The target is a PilZ domain-containing protein from Bacillaceae.

Target sequence: MKYKRNEPFRYEFGMPVRVNFYISRINGKTTASSEGEGRVLDISPSGLRMQTSLDIPSNQDVELTMHMTIGSREIALIGNIIWQKKVFPSFQYGVEMISDAFEDQIIYALKEFQKQHRSNNGNDK

Starting nanobody, numbered sequentially rather than by an antibody scheme: QVQLQESGGGLVQAGGSLRLSCAASGSTISNSPVGWYRQAPGKQREFVAISAAGYGSYAGSVKGRFTISRDNAKNTVYLQMNSLEPEDTAVYYCNVYKNRRDYWGQGTQVTVSA

The predicted pose of the binder on its target:
Amino acid sequence: MKYKRNEPFRYEFGMPVRVNFYISRINGKTTASSEGEGRVLDISPSGLRMQTSLDIPSNQDVELTMHMTIGSREIALIGNIIWQKKVFPSFQYGVEMISDAFEDQIIYALKEFQKQHRSNNGNDK
Amino acid sequence: QVQLQESGGGLVQAGGSLRLSCAASGSTISNSPVGWYRQAPGKQREFVAISAAGYGSYAGSVKGRFTISRDNAKNTVYLQMNSLEPEDTAVYYCNVYKNRRDYWGQGTQVTVSA
Repeated sequence: MKYKRNEPFRYEFGMPVRVNFYISRINGKTTASSEGEGRVLDISPSGLRMQTSLDIPSNQDVELTMHMTIGSREIALIGNIIWQKKVFPSFQYGVEMISDAFEDQIIYALKEFQKQHRSNNGNDK
Repeated sequence: QVQLQESGGGLVQAGGSLRLSCAASGSTISNSPVGWYRQAPGKQREFVAISAAGYGSYAGSVKGRFTISRDNAKNTVYLQMNSLEPEDTAVYYCNVYKNRRDYWGQGTQVTVSA
């Protein structure tokens, strides 16, 4: 797990969020993979941590296109795998976003989600 | 640097179709991820479609009705919109992700009447 001291915000999902993804590029070369499925464990404006049973080649530069729903808002994200960790019986991946536009989408979706769910849990941060 | 210009919006009745175009200049976008977003009055901009290199991914509300495509010879991205509903009324924006930056067009208005 990669944890940066100066990361401004990281939200841990109490229930991991379903994500569908495709490998978009390997080593800069366009590819078309079949759809994979995973669960997003936590997310920040700059990236996310995803768990899946799929062993994605971590010795190559892999770009993912991801589609997930946070609360009621669907978002699409593009990021690069920056690390892999085996967590039996599956794998975890750190994914870094490729653009500031994705960071803004993450921030907006989380703010909406926290508004919708603030009253019951009392844990807003 | 990339400049994007959307076109093809307009007024259409429910059930109709429109094809939006996004012409790029300044750089080729043939290897760049591209997307379509929309913003309805009083709402935040929302995801519609994205195509990073192969097949597109679509928001649930448009899947099966909208198709993203591109013509690399014309440096242009398209959004084919079929079976339009009044809830599809919005300003539609294309964007392109190049050199770790993103570029946006000015938007094109789509209005779907009941």

All structures and binding effects described here come from computation, not measurement.

The first design substitutes P to Y at position 33 in CDR1, where the proline packs on target I78. The calculation favors it, and it becomes the baseline. The tyrosine hydrogen bonds to target S24 and E63 and packs on S24, R25, I78 and I98. Its reach and polar tip probably outweigh losses elsewhere, including the hydrogen bond from binder Y37 to target Q105.

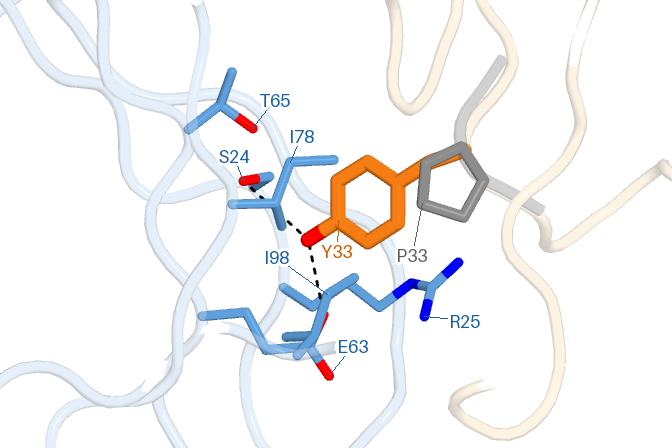
P33Y near target S24, R25, E63, I78 and I98, with the old side chain gray, the new one orange and target residues blue. Only one of the repeated predictions is pictured each time, with dashes for its possible hydrogen bonds; the text goes by what most predictions agree on, which may be fewer bonds.

Next comes N to Q at position 31 in CDR1, whose backbone hydrogen bonds to target R25. The effect is predicted to be neutral, and N31 stays. Glutamine keeps that bond, as expected of a main-chain interaction, and binder Y37 regains its bond to target Q105 without evident benefit.

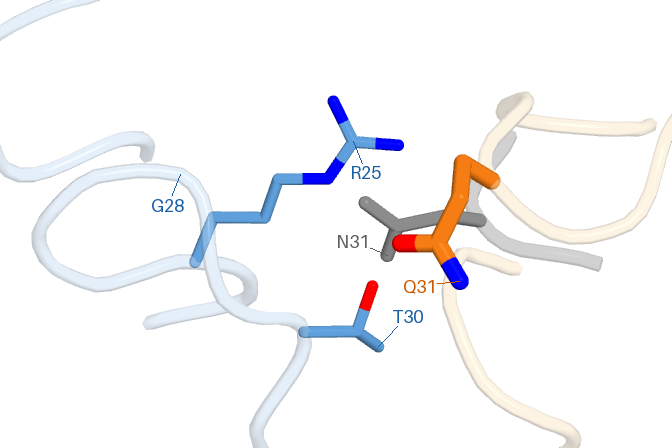
N31Q with target R25, G28 and T30.

In CDR3, Y97 rests against target I78, I98 and F102. Substituting Y to R at position 97 ranks lower and is not kept. Arginine retains I98 and hydrogen bonds to target S99 but loses I78 and F102, while binder D102 leaves target A101. A flexible, charged chain seems a poor replacement for a ring on this hydrophobic patch.

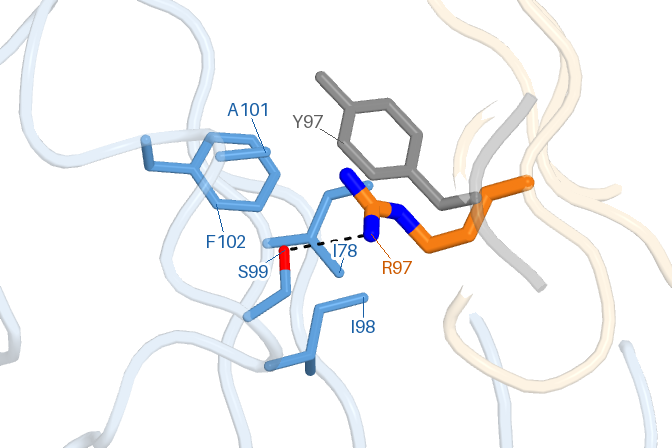
R97 in place of Y97, beside target I78, I98, S99, A101 and F102.

The substitution I to Y at position 50 alters a CDR2 residue that packs on target I78. It is strongly disfavored by the calculation, so isoleucine remains. No reliable binding arrangement emerges; the larger ring may not fit against the target's strands.

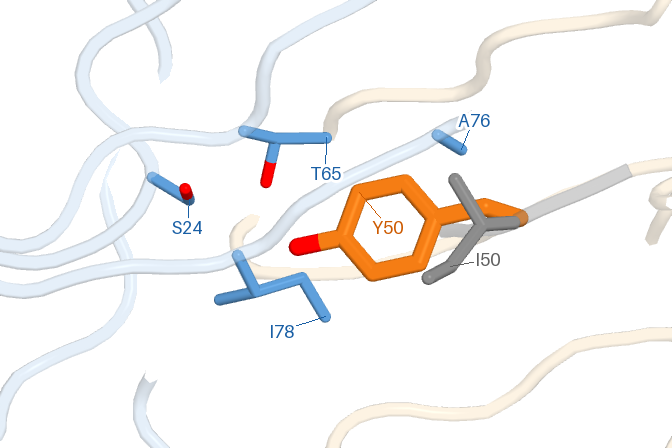
I50Y overlaid on the baseline pose, with target S24, T65, A76 and I78.

Another CDR2 design makes A to N at position 52, where alanine only grazes target S24 and T30. It ranks level with the baseline and is not adopted. Asparagine packs on both and hydrogen bonds to the backbone of target S24 and T31, while binder D102 trades packing on target A101 for a bond to S99. The cost of desolvating the amide may offset these gains.

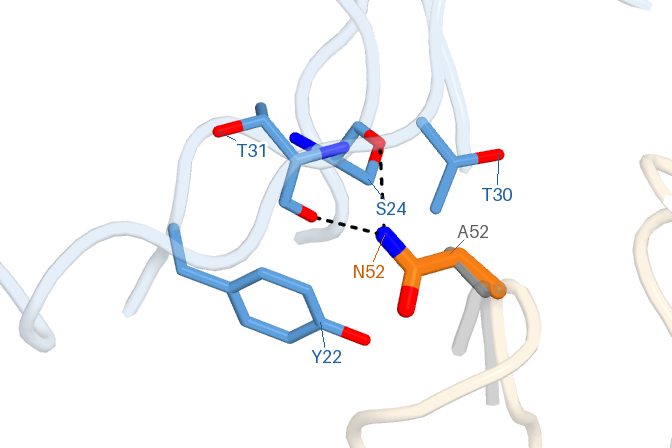
A52N among target Y22, S24, T30 and T31.

The neighboring alanine lightly brushes target T30. With A to G at position 53, little change in binding is expected, and the baseline stands. Glycine is just as peripheral, and although binder Y55 gains contact with target A32, the methyl group appears to matter little.

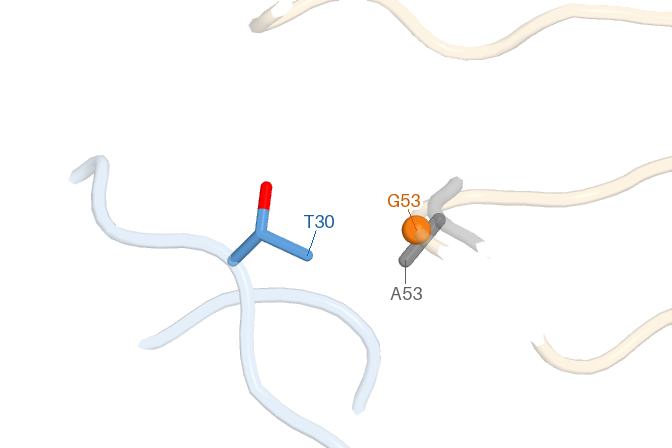
A53G next to target T30.

Y58, at the end of CDR2, makes only marginal contact with target H67 and E74. Y to P at position 58 is predicted to be severely deleterious and is discarded. The complex cannot be placed with confidence. Since so little contact is at stake, proline probably disturbs the nanobody's own backbone.

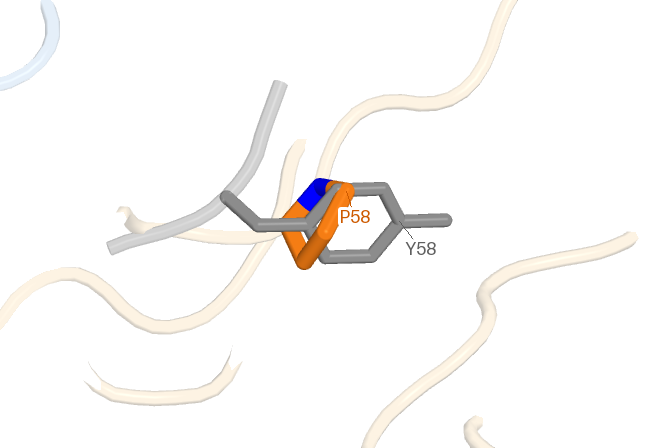
Y58P overlaid on the baseline pose, with no target residue near enough to draw.

A further design substitutes Y to W at position 97, replacing the ring that lies on target I78, I98 and F102. This ranks far lower, and tyrosine is retained. The prediction yields no dependable pose, suggesting that the site cannot accommodate the bulkier indole.

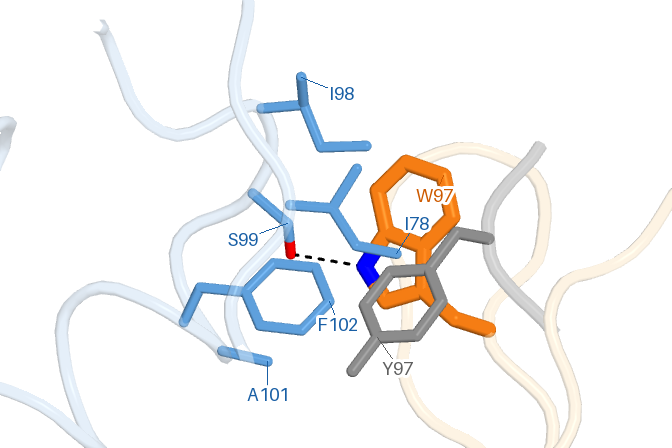
Y97W with target I78, I98, S99, A101 and F102.

Two CDR2 substitutions are then combined, G to L at position 54 and Y to K at position 55. The glycine has no consistent partner, and the tyrosine packs on target Y22. The pair is expected to help and enters the baseline. L54 packs on target A32, while K55 keeps Y22 and hydrogen bonds to the backbone of target S33. Binder I50 also regains target F102, and binder D102 shifts from target A101 to a bond with S99. Fuller coverage of the target loop is a plausible cause, though neither substitution can be credited alone.

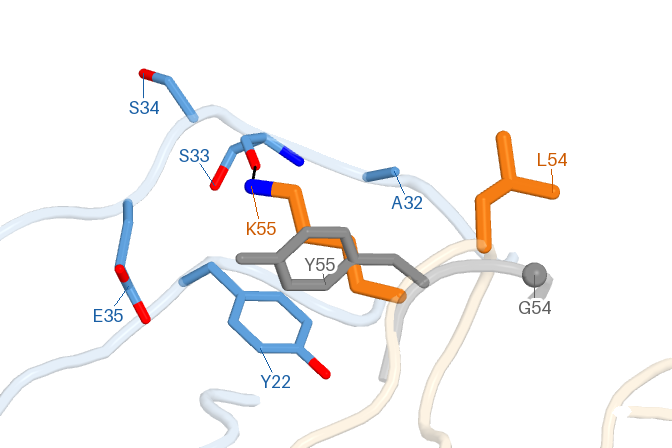
G54L and Y55K along target Y22, A32, S33, S34 and E35.

Y to L at position 33 removes the tyrosine that bonds to target S24 and E63 and packs on S24, R25, I78 and I98. The calculation heavily disfavors it, and Y33 stays. No convincing pose is found, probably because leucine has neither the length nor the hydroxyl to anchor this site.

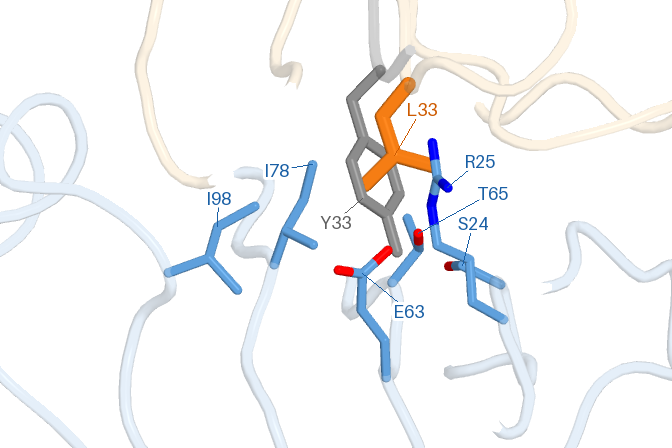
Y33L with target S24, R25, E63, T65, I78 and I98.

The following design makes Y to L at position 58, on the fringe of target H67 and E74. Its rank is essentially unchanged, as is the baseline. Leucine is equally marginal, although binder R45 gains a backbone bond to target Q105 and binder I50 reaches target A76. This tolerance supports a backbone explanation for the proline result.

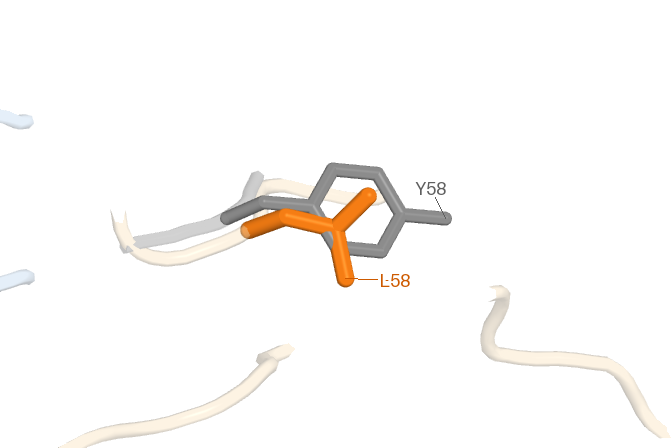
Y58L, with no target residue within drawing range.

In the current baseline, Y97 hydrogen bonds to the backbone of target I98 and packs on I98 and S99. Y to F at position 97 is predicted to be neutral and is not carried forward. The packing survives, while the hydrogen bond and binder I50's contact with target F102 disappear. Given the arginine and tryptophan results, a ring of this size seems to matter more than its hydroxyl.

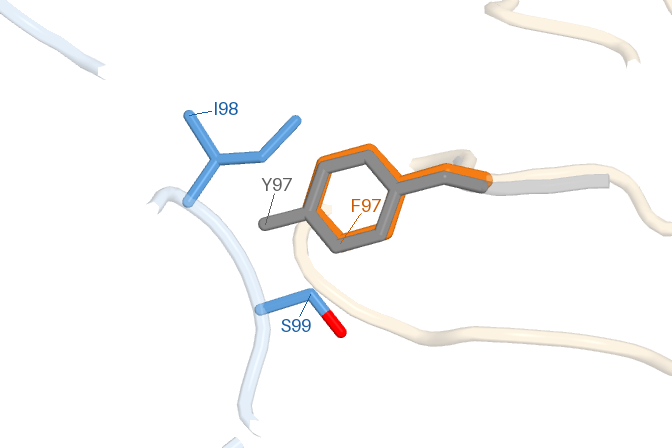
Y97F beside target I98 and S99.

The next design pairs N to D at position 31 with A to N at position 52. N31 bonds through its backbone to target R25, and A52 skims target Y22, S24 and T30. Together they rank higher, and both are kept. D31 preserves the backbone bond, and N52 again packs on target S24 and T30 and bonds to the backbone of S24 and T31. Aspartate may complement the charge of R25, though no salt bridge is seen. Because N52 alone was neutral on an earlier baseline, the gain could reflect D31, the remodeled CDR2 or the combination.

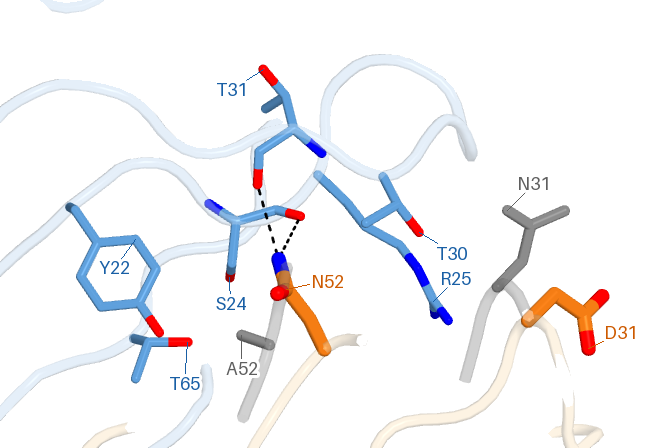
N31D and A52N with target Y22, S24, R25, T30 and T31.

Y to L at position 33 is then combined with L to R at position 54. The tyrosine holds target S24, R25, E63, I78 and I98, and L54 lies along target T30, T31 and A32. This is expected to hurt considerably, and neither is retained. L33 packs on target I78 and F102 without hydrogen bonds, and R54 loses A32. The earlier leucine design suggests that position 33 could account for the drop, leaving the arginine's effect unresolved.

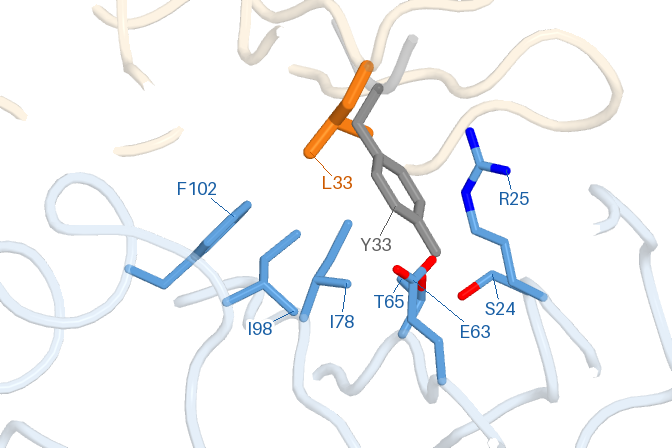
Y33L near target S24, R25, E63, I78, I98 and F102.

In CDR3, R to K at position 100 changes a residue with no persistent target contact. The calculation is indifferent, and arginine stays. Lysine likewise finds no partner, consistent with a conservative exchange outside the interface.

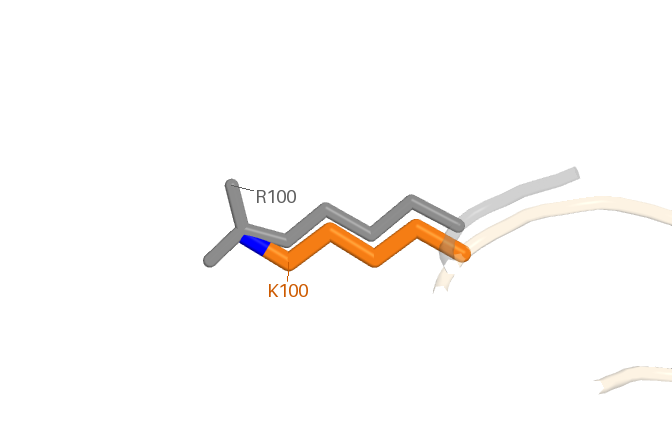
R100K, with no target residue close enough to show.

Another pair is Y to F at position 33 and K to R at position 55. Y33 has its bonds to target S24 and E63 and its surrounding packing, while K55 packs on target Y22, A32 and E35 and bonds to the S33 backbone. The design ranks much lower and is set aside. F33 touches only target I78. R55 loses A32 but keeps the other contacts and forms a salt bridge with E35. The missing hydroxyl at position 33 is the likelier cause, although the substitutions are not tested separately.

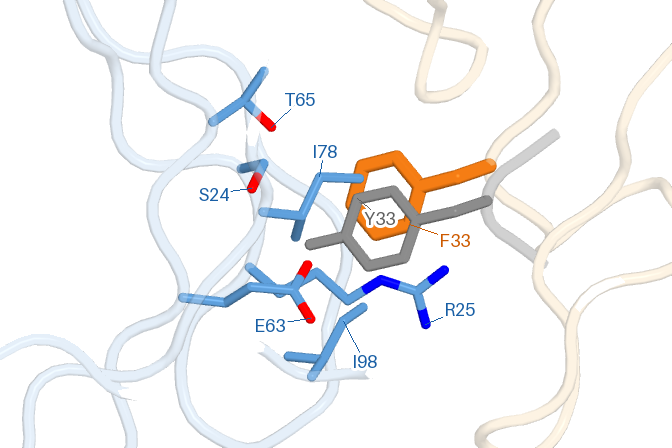
Y33F with target S24, R25, E63, T65, I78 and I98.

The substitution S to T at position 57 affects a CDR2 serine that scarcely meets target Y22 and T65. It is predicted to be beneficial and joins the baseline. Threonine packs on target H67, probably helped by its added methyl group, and its branched side chain may also steady the local strand.

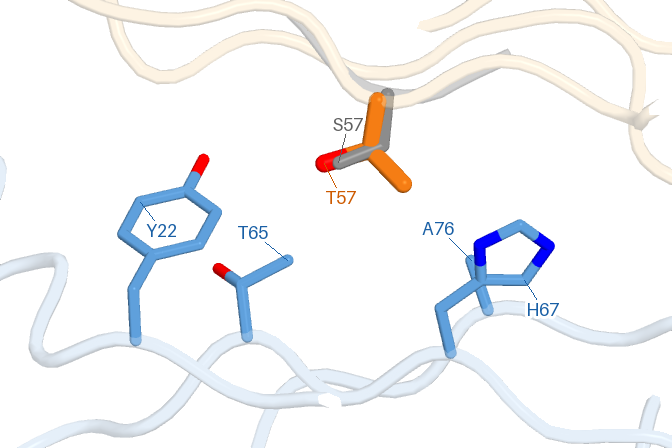
S57T among target Y22, T65, H67 and A76.

This last baseline is the best design overall, ranking far above the start with a confidently predicted interface. It carries N31D, P33Y, A52N, G54L, Y55K and S57T.

Final sequence: QVQLQESGGGLVQAGGSLRLSCAASGSTISDSYVGWYRQAPGKQREFVAISNALKGTYAGSVKGRFTISRDNAKNTVYLQMNSLEPEDTAVYYCNVYKNRRDYWGQGTQVTVSA

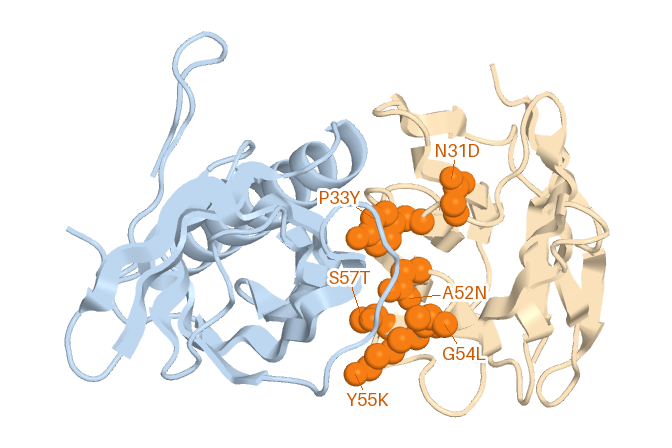
The final complex, with the target pale blue, the binder pale orange and side chains that differ from the start as orange spheres.

For this target, the predictions favor a tyrosine at binder position 33, bonding to target S24 and E63 while covering I78 and I98. They favor a compact hydrophobic residue at 50, against target T65, A76 and I78, and tyrosine or phenylalanine at 97, against target I98 and S99. Along the target loop from T30 to E35, the preferred CDR2 combines an amide at 52, leucine at 54 and lysine at 55, which forms a salt bridge with E35 in the final model. These residues, like aspartate at 31, are supported only in combination, whereas threonine at 57, against target H67, is favored on its own.

Binder Y37, Q44, F47, G60, D102 and W104 complete the modeled interface on the target's helix and strand, but their requirements are untested. Positions 53 and 100 tolerate conservative changes, and 58 accepts leucine. The calculations argue against losing the tyrosine at 33, or placing tyrosine at 50, arginine or tryptophan at 97, or proline at 58.